# Nanobody substitutions against the prophage antirepressor

The target is the prophage antirepressor, possibly a single domain of it.

Target sequence: MDSNLQLFVFEGNEVRTLKFDDEPYFVGKDVAEILGYKNTRDALAKHVDAEDKISEIAKASQVSQNATGYQNIDLISESGVYALIFGSKMPNAKKFKHWVTSEVLPAI

Starting nanobody, numbered sequentially along the chain: QVQLVESGGGLVQAGGSLRLSCAASGFTIRRYAMAWYRQAPGKEREWVAAISFRGDITKYADSVKGRFTISRDNAKNTVYLQMNSLKPEDTAVYYCYVDFYYDYWGQGTQVTVSA

Folding the sequences together gives this model.
Amino acid sequence: MDSNLQLFVFEGNEVRTLKFDDEPYFVGKDVAEILGYKNTRDALAKHVDAEDKISEIAKASQVSQNATGYQNIDLISESGVYALIFGSKMPNAKKFKHWVTSEVLPAI
Amino acid sequence: QVQLVESGGGLVQAGGSLRLSCAASGFTIRRYAMAWYRQAPGKEREWVAAISFRGDITKYADSVKGRFTISRDNAKNTVYLQMNSLKPEDTAVYYCYVDFYYDYWGQGTQVTVSA
């Protein structure tokens, strides 16, 4: 399957997105970083249910060209994004939520 | 309580074949890419093969391409590594791996290939 990431920018921060089985998915690390989580893997473990997460092999178009071997990329559903938003202490979490719903989801 | 349990290792002569199994419990593998690694004595653990969550993409280390095949059976919650044309250089402990929020490893299964 040949999938391309679509890139959105929130206040200078990139958020990689794609559609998978006609549903919007977000690169979990990108969302968690924007929302101020210091350990993004721990944030996904604490806040995102297994049904809202996909762990995939990164394709060349989705990672650096200098990468070799096996690389993993975690994708989270819209529900997973909201779980991270709800758990965030960052002042901009509400602004990020509005941006996702008003800018990203309509354009995907 | 995520567990990965490898099996199917053993002693085999060069040119022989083995099939490793990795039974997962505590989660369903259906949504997760899975991988095999190996560690020979005195060497660092190295990546061997990976399979996408759908099974439609597989990747292999150059040293095993054409000889090893990774596959998955989501109904049995199990990942396999079919190893053909085995060489003494393939002697190692083989580990199953998943990134299920954290890195999870099996306990490993020993593969020994005699000349």
């Amino acid at each position: 399957m040949d999938s391309n990431l679509q890139l959105f920018v929130f206040e200078g921060n990139e958020v990689r997105t794609l559609k998978f089985d006609d549903e919007p998915y977000f690169v979990g690390k990108d969302v968690a970083e924007i929302l101020g989580y210091k350990n993004t893997r721990d944030a996904l473990a604490k806040h995102v249910d297994a049904e809202d997460k996909i762990s995939e092999i990164a394709k060349a178009s989705q990672v650096s060209q200098n990468a070799t071997g096996y690389q993993n990329i975690d994708l989270i559903s819209e529900s997973g994004v909201y779980a991270l938003i709800f758990g965030s202490k960052m002042p901009n979490a509400k602004k990020f939520k509005h941006w996702v719903t008003s800018e990203v989801l309509p354009a995907i | 309580q995520v567990q990965l349990v490898e099996s199917g290792g053993g002693l085999v002569q060069a040119g022989g074949s083995l099939r490793l199994s990795c039974a997962a419990s505590g989660f369903t593998i259906r949504r997760y890419a899975m991988a095999w690694y190996r560690q020979a004595p005195g060497k660092e653990r190295e990546w061997v093969a990976a399979i996408s969550f759908r099974g439609d993409i597989t990747k292999y280390a150059d040293s095993v391409k054409g000889r090893f095949t990774i596959s998955r059976d989501n109904a049995k919650n199990t990942v396999y590594l079919q190893m053909n044309s085995l060489k003494p250089e393939d002697t190692a402990v083989y580990y199953c791996y998943v990134d299920f929020y954290y890195d999870y490893w099996g306990q490993g299964t020993q593969v020994t290939v005699s000349a």

Every structure and every effect described here is computed, not measured: each verdict rests on how a structure prediction model rates the interface.

## 1. F to H at position 53

F53 sits in CDR2, where its ring packs against F20, I54 and E56 of the target. This design replaces it with histidine, a smaller and more polar ring. The substitution is predicted to be neutral for binding, so the starting nanobody remains the working design. H53 still packs on the target's F20 and I54 and now hydrogen bonds to E56, while the neighboring R54 no longer packs on F20. The new polar contact probably offsets the packing that is lost.

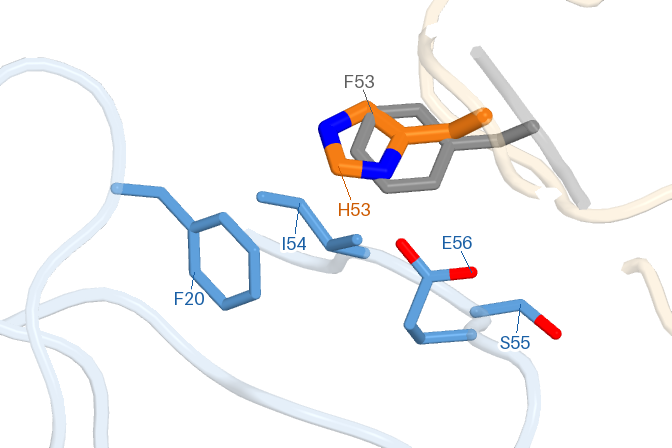
F to H at position 53, with the old side chain in gray, the new one in orange and the target's F20, I54, S55 and E56 in blue. These views use one predicted model apiece and draw its polar contacts as dashes; only those that persist from model to model count as bonds in the text.

## 2. I to G at position 51

I51, also in CDR2, makes only slight contact with the target's I57. Glycine removes its side chain altogether. The substitution is likely a setback, according to the prediction, and it is not carried forward. The model does not place G51 with confidence, so its contacts cannot be read. A plausible reason is the loss of a greasy side chain next to a greasy target residue, perhaps along with the extra flexibility that glycine gives a backbone.

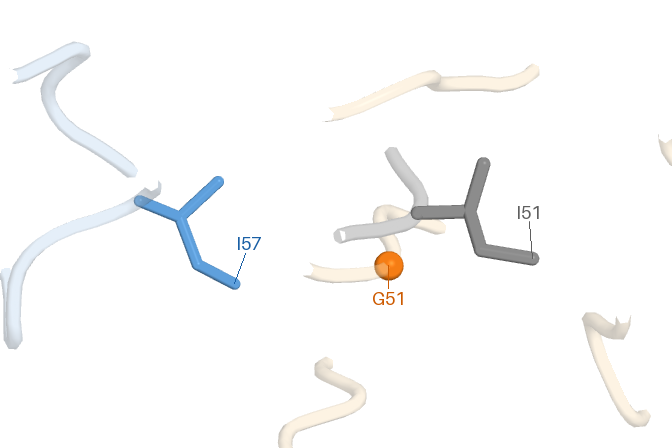
I to G at position 51, shown with I57 of the target.

## 3. Y to N at position 32

Y32 lies in CDR1 and packs on the target's S55. Asparagine is shorter, polar and has no ring. The variant's affinity for the target is estimated to be far higher than that of the starting nanobody, and N32 enters the working design. N32 still packs on S55. Around it, the side chain of R31 gains a hydrogen bond to the backbone of the target's E51, and the backbone of D99 gains one to S55. Asparagine is probably small enough to let these neighbors settle, yet long enough to keep its own contact.

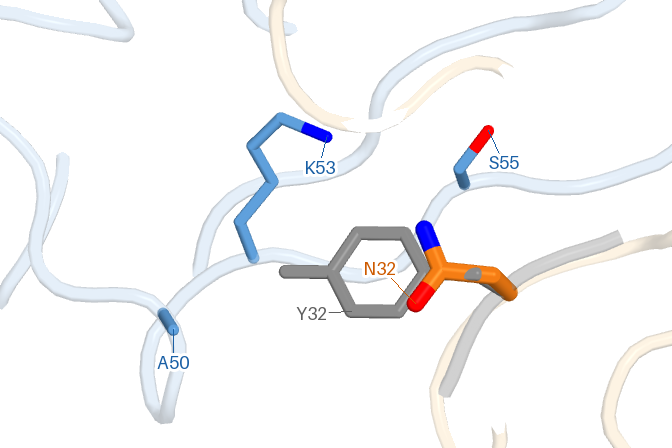
Y to N at position 32, shown with A50, K53 and S55 of the target.

## 4. I to T at position 51 and F to N at position 53

Two CDR2 residues change together. I51 touches the target's I57 lightly, and F53 packs on F20, I54 and E56. Both replacements are more polar, and N53 has no ring. Recognition of the target is predicted to be far poorer than in the working design, which stays as it was. Neither new residue is placed with confidence, so the contacts offer no explanation. The likely cause is the loss of greasy surface facing F20, I54 and I57, though the pair does not show which substitution does the harm.

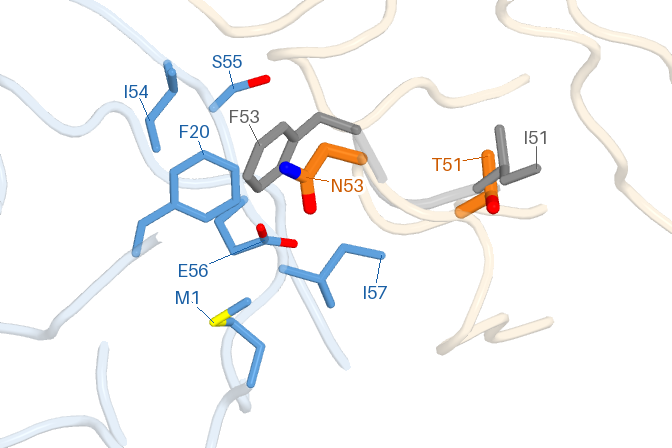
I to T at position 51 and F to N at position 53, shown with M1, F20, I54, S55, E56 and I57 of the target.

## 5. Y to E at position 97 and Y to V at position 102

Both tyrosines belong to CDR3. Y97 packs on the target's Y70, while Y102 hydrogen bonds to D42 and packs on A45. The design puts a negative charge at 97 and a small greasy side chain at 102. The model expects this variant to bind the target much less tightly than the working design, so both tyrosines are kept. Neither new residue has a reliable position. Valine has no polar group with which to replace the hydrogen bond to D42, which may account for part of the loss; the share due to E97 is unknown.

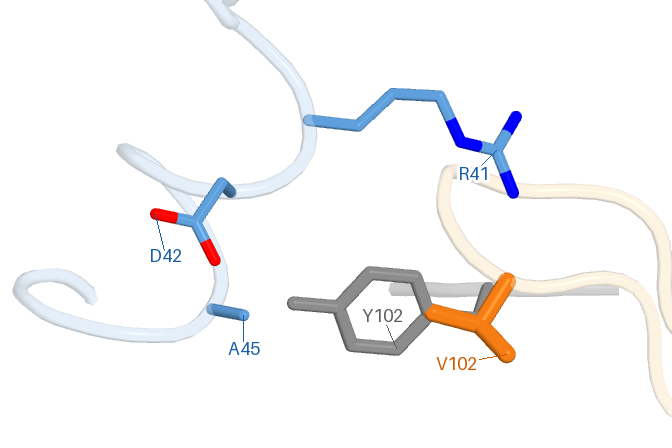
Y to V at position 102, laid onto the earlier design's pose, with R41, D42 and A45 of the target.

## 6. D to Q at position 99 and D to N at position 103

These two CDR3 aspartates each form a salt bridge, a pairing of opposite charges, with the target's R41. D99 also packs on N72, hydrogen bonds to S55 through its backbone, and lies uncomfortably close to the like-charged D74. The paired substitution is predicted to be strongly unfavorable for binding, and both aspartates stay. Q99 keeps its contacts with S55 and N72, but N103 has no steady contact with the target, and Y97 no longer packs on Y70. The probable reason is that neither replacement carries a negative charge to pair with R41.

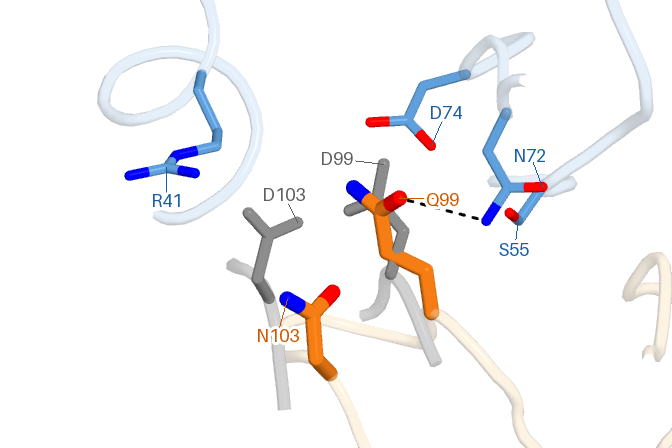
D to Q at position 99 and D to N at position 103, shown with R41, S55, N72 and D74 of the target.

## 7. F to W at position 53 and Y to H at position 97

In CDR2, F53 packs on the target's F20, I54 and E56; in CDR3, Y97 packs on Y70. Tryptophan is a larger ring that can also hydrogen bond, and histidine is a smaller, more polar one. Together they are likely an improvement, by the model's estimate, and both join the working design. W53 packs on I54 and E56 and hydrogen bonds to E56, but gives up F20. H97 makes only slight contact with Y70. With contacts both gained and lost, the interface does not show which substitution is responsible.

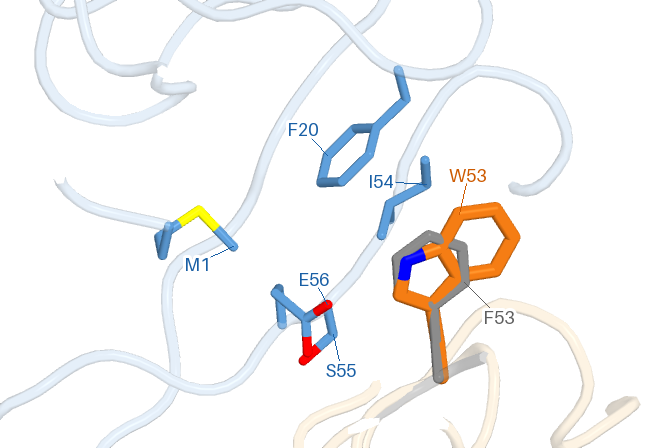
F to W at position 53, shown with M1, F20, I54, S55 and E56 of the target.

## 8. N to S at position 32 and I to L at position 51

N32, in CDR1, packs on the target's S55, and I51, in CDR2, lightly touches I57. Serine is shorter than asparagine; leucine is the same size as isoleucine but branches differently. The variant's affinity for the target is estimated to be far lower than that of the working design, which is left unchanged. S32 has only slight contact with S55 and N72, and L51 touches I57 as lightly as before. K59 now packs on Y70, but A35, Y37 and A50 all lose that residue. Serine may simply be too short to fill the space at 32, although L51 could also contribute.

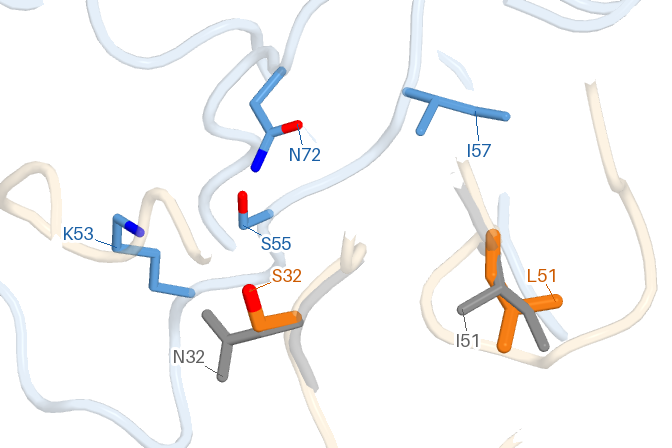
N to S at position 32 and I to L at position 51, shown with K53, S55, I57 and N72 of the target.

## 9. R to N at position 31 and D to Q at position 99

R31, in CDR1, packs on the target's E51 and pairs backbone to backbone with S55. D99, in CDR3, has its salt bridge with R41, its contacts with S55 and N72, and its awkward closeness to D74. Both charged residues become neutral amides. Recognition of the target is predicted to improve over the working design, and both substitutions are carried forward. N31 keeps the pairing with S55 and adds a side-chain hydrogen bond to the backbone of A50. Q99 loses the salt bridge but hydrogen bonds to D74. Y102 also packs on D42, while K59 leaves I57. Relief of the repulsion between D99 and D74 is a likely contributor, though the two substitutions are not separated.

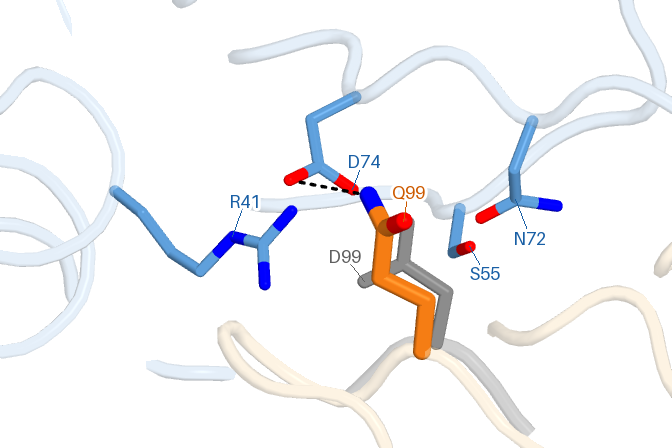
D to Q at position 99, shown with R41, S55, N72 and D74 of the target.

## 10. I to V at position 51 and W to F at position 53

Both positions are in CDR2. I51 grazes the target's I57, and W53 packs on I54 and E56 with a hydrogen bond to E56. Valine is slightly smaller than isoleucine, and phenylalanine restores the original ring at 53. The variant is predicted to bind the target about as tightly as the working design, so nothing changes. V51 keeps its light touch. F53 packs on F20, I54 and E56, and its backbone hydrogen bonds to E56. N31 trades its bond to A50 for packing on I54, and K59 packs on I57 again. The replacements probably work because both stay greasy.

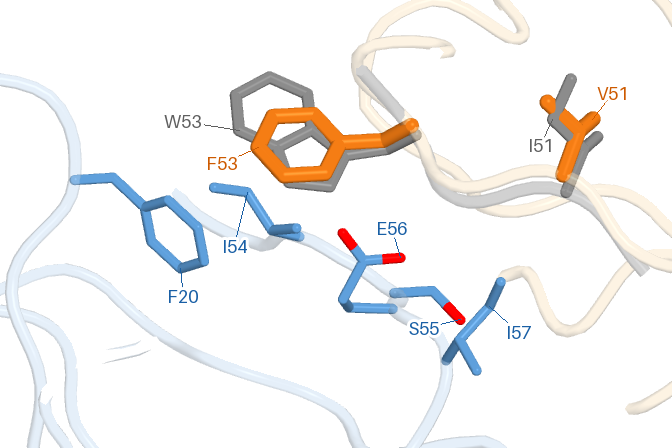
I to V at position 51 and W to F at position 53, shown with F20, I54, S55, E56 and I57 of the target.

## 11. W to F at position 53

Here the change at 53 is made alone, again replacing a tryptophan that packs on the target's I54 and E56 and hydrogen bonds to E56. The substitution is predicted to be neutral for binding, and W53 stays. F53 gains packing on F20 and a backbone hydrogen bond to E56, while N31 again gives up its bond to A50 and packs on I54. The wider packing likely makes up for the side-chain hydrogen bond that phenylalanine cannot form.

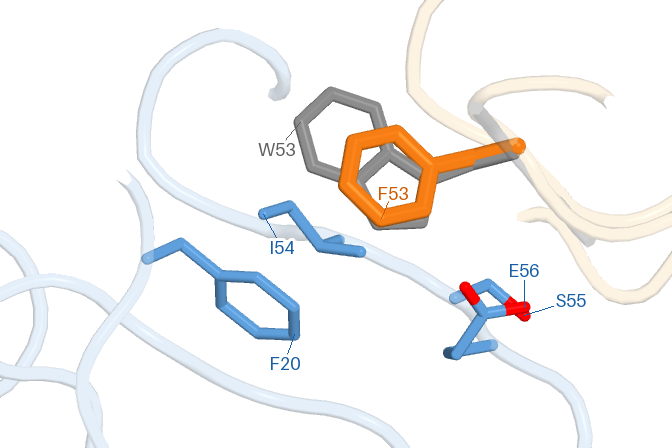
W to F at position 53, shown with F20, I54, S55 and E56 of the target.

## 12. A to S at position 33 and Q to T at position 99

A33, in CDR1, pairs backbone to backbone with the target's S55 and packs on E56. Q99, in CDR3, bonds to S55 through its backbone, packs on N72 and hydrogen bonds to D74. Serine adds a small polar group, and threonine is shorter than glutamine. The pair is likely a severe setback, as the model sees it, and is dropped. Neither new residue is positioned reliably, so the contacts cannot explain the drop. Threonine may be too short to reach D74 as glutamine does, but S33 could matter as much.

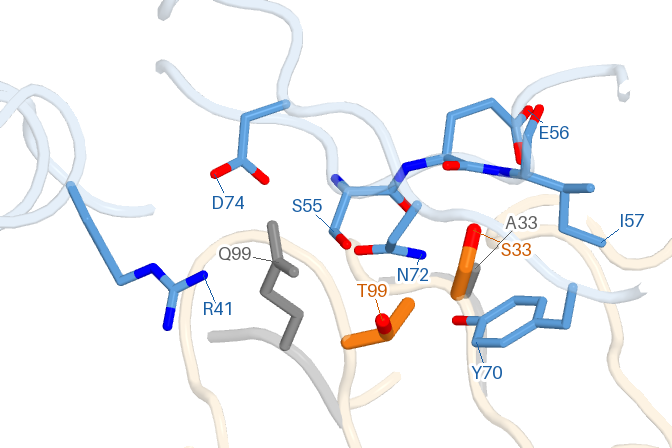
A to S at position 33 and Q to T at position 99, laid onto the earlier design's pose, with R41, S55, E56, I57, Y70, N72 and D74 of the target.

## 13. I to V at position 51 and H to Y at position 97

I51 touches the target's I57 lightly, and H97 does much the same with Y70. The design trims the first and returns the second to tyrosine. The variant's affinity for the target is estimated to be close to that of the working design, which is retained. V51 keeps the same slight contact, while Y97 packs on Y70 once more. Since fuller ring packing brings no predicted gain, that contact probably contributes little in this setting.

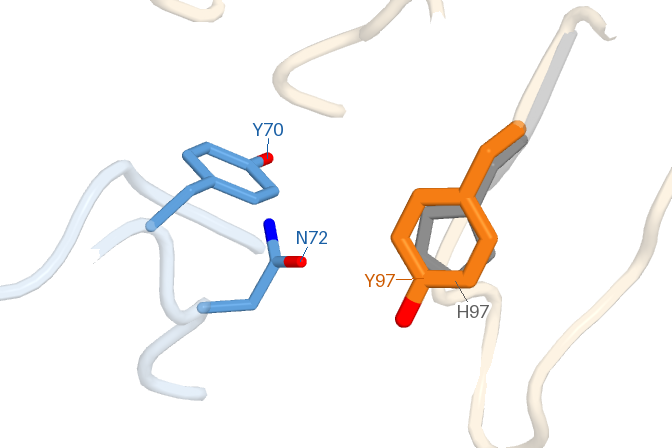
H to Y at position 97, shown with Y70 and N72 of the target.

## 14. I to V at position 57 and F to M at position 100

The binder's own I57, in CDR2, lightly touches the target residue that is also I57. In CDR3, F100 packs on the target's A50. Valine is a slight trim; methionine swaps a rigid ring for a flexible chain. Recognition of the target is predicted to be poorer than in the working design, and neither substitution is kept. V57 keeps its light touch, but M100 leaves A50 for slight contact with K53 and D74. K59 gains packing on the target's I57, whereas Q99 loses its bond to D74 and Y102 its packing on R41. Loss of the aromatic ring at 100 is the likelier cause, though not an isolated one.

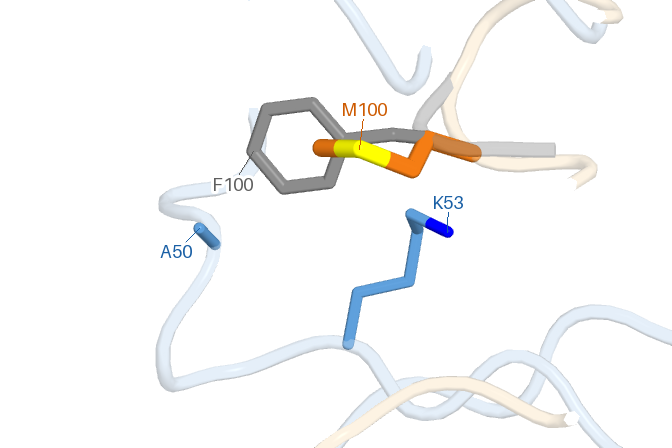
F to M at position 100, shown with A50 and K53 of the target.

## 15. A to Q at position 33 and S to G at position 52

A33 pairs with the backbone of the target's S55 and packs on E56. S52, in CDR2, lightly touches E56 and I57. Glutamine is much bulkier than alanine, and glycine has no side chain. The model expects this variant to bind the target much less tightly than the working design, so A33 and S52 remain. Q33 keeps the backbone pairing and packs on S55, E56 and N72, and G52 still makes light contact. Elsewhere N32 loses S55, Y37 loses Y70, and Q99 loses its backbone bond to S55, while the binder's D56 comes near the like-charged E56. The bulk of Q33 probably pushes neighbors out of place, though G52 may play a part.

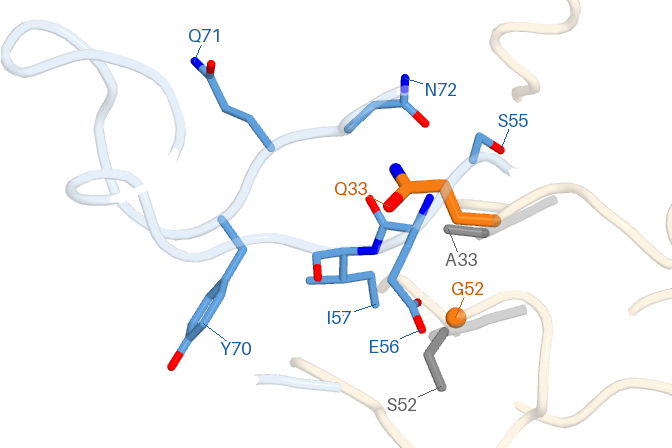
A to Q at position 33 and S to G at position 52, shown with S55, E56, I57, Y70, Q71 and N72 of the target.

## 16. R to S at position 30 and H to Y at position 97

R30, in CDR1, has no steady contact with the target, and H97 only grazes Y70. Serine removes a positive charge, and tyrosine restores the larger ring. The pair is predicted to be neutral for binding, and the working design is unchanged. S30 also makes no steady contact, Y97 packs on Y70, and K59 packs on I57. With nothing at position 30 holding the target, there is probably little there to lose.

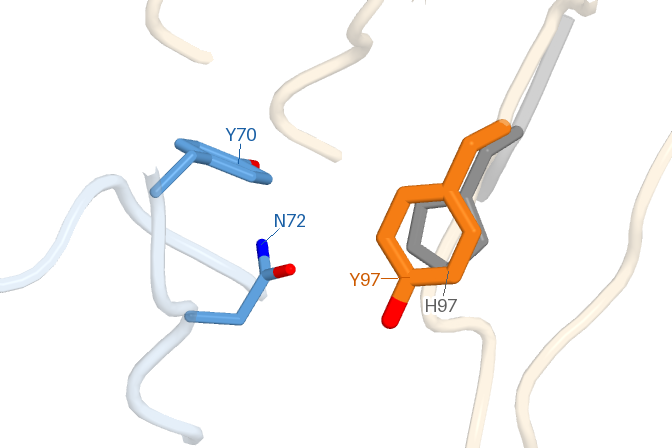
H to Y at position 97, shown with Y70 and N72 of the target.

## 17. I to V at position 51

This design makes the valine substitution on its own, at a position where isoleucine lightly touches the target's I57. It is likely a wash, by the model's reckoning, and I51 stays. V51 keeps the same light contact, and nearby R54 gains packing on F20. Valine is only slightly smaller and just as greasy, which probably explains why so little changes.

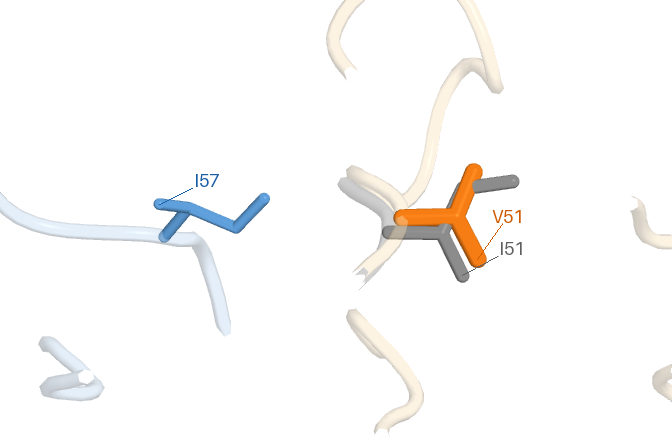
I to V at position 51, shown with I57 of the target.

## 18. Y to D at position 101 and D to L at position 103

Both residues are in CDR3. Y101 packs on the target's L44, A45 and K53, and its side chain hydrogen bonds to the backbone of V48, D49 and A50. D103 holds its salt bridge with R41. The variant's affinity for the target is estimated to be far lower than that of the working design, and both original residues are kept. D101 packs on A45 and forms a salt bridge with K53, but the other contacts of Y101 are gone. L103 barely meets R41, and Y102 no longer packs on D42. One new salt bridge probably cannot repay the loss of a large aromatic side chain and an existing charge pair.

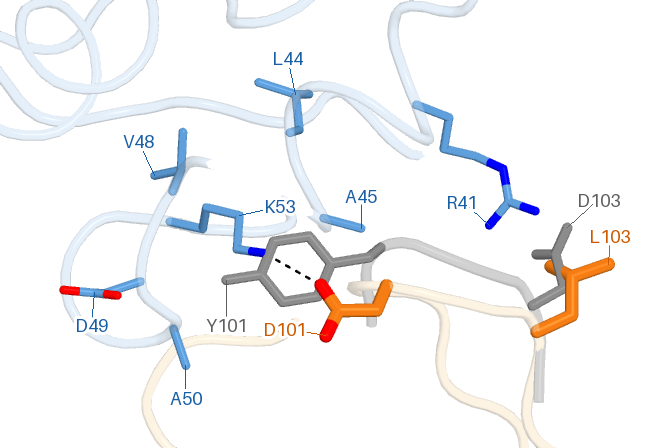
Y to D at position 101 and D to L at position 103, shown with R41, L44, A45, V48, D49, A50 and K53 of the target.

## The final design

The best design overall is the one that took on N31 and Q99. It differs from the start by R31N, Y32N, F53W, Y97H and D99Q, and its predicted binding is far better, with moderate confidence in the modelled interface.

Final design: QVQLVESGGGLVQAGGSLRLSCAASGFTIRNNAMAWYRQAPGKEREWVAAISWRGDITKYADSVKGRFTISRDNAKNTVYLQMNSLKPEDTAVYYCHVQFYYDYWGQGTQVTVSA

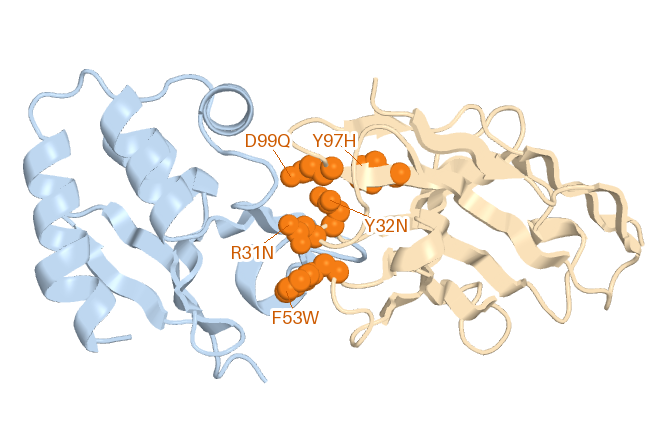
The whole final complex, with the target in pale blue, the binder in pale orange and the side chains that differ from the start as orange spheres.

## What this target wants from a binder

The predictions favor a CDR3 that combines aromatic rings with one well-placed negative charge. Y101 spans the target from L44 to K53, Y102 meets D42 and A45, and F100 covers A50. Replacing any of them accompanies a predicted loss, though always with a second substitution. An acid at 103 appears important for R41: asparagine and leucine there both sit in badly predicted pairs. At 99, close to D74, glutamine is accepted alongside N31, which suggests that a neutral, hydrogen-bonding side chain suits this spot better than a second acid.

In CDR1, the clearest lesson is N32, which by itself brings a large predicted gain over tyrosine. Serine there appears in a failed pair. Position 33 seems to want to stay small and nonpolar beside S55 and E56, since serine and glutamine both accompany large losses.

In CDR2, position 53 favors a ring against I54 and E56. Phenylalanine and tryptophan are nearly interchangeable, histidine matches phenylalanine in the starting design, and asparagine belongs to a failed pair. Position 51 accepts isoleucine or valine but not glycine. Position 97 tolerates histidine or tyrosine, and position 30 seems free to vary.

What to avoid, then, is removing the acid that faces R41, trading CDR3 rings for small or charged side chains, crowding position 33, and stripping the greasy side chain from 51. Where substitutions were only tried in pairs, these remain leads to test one at a time.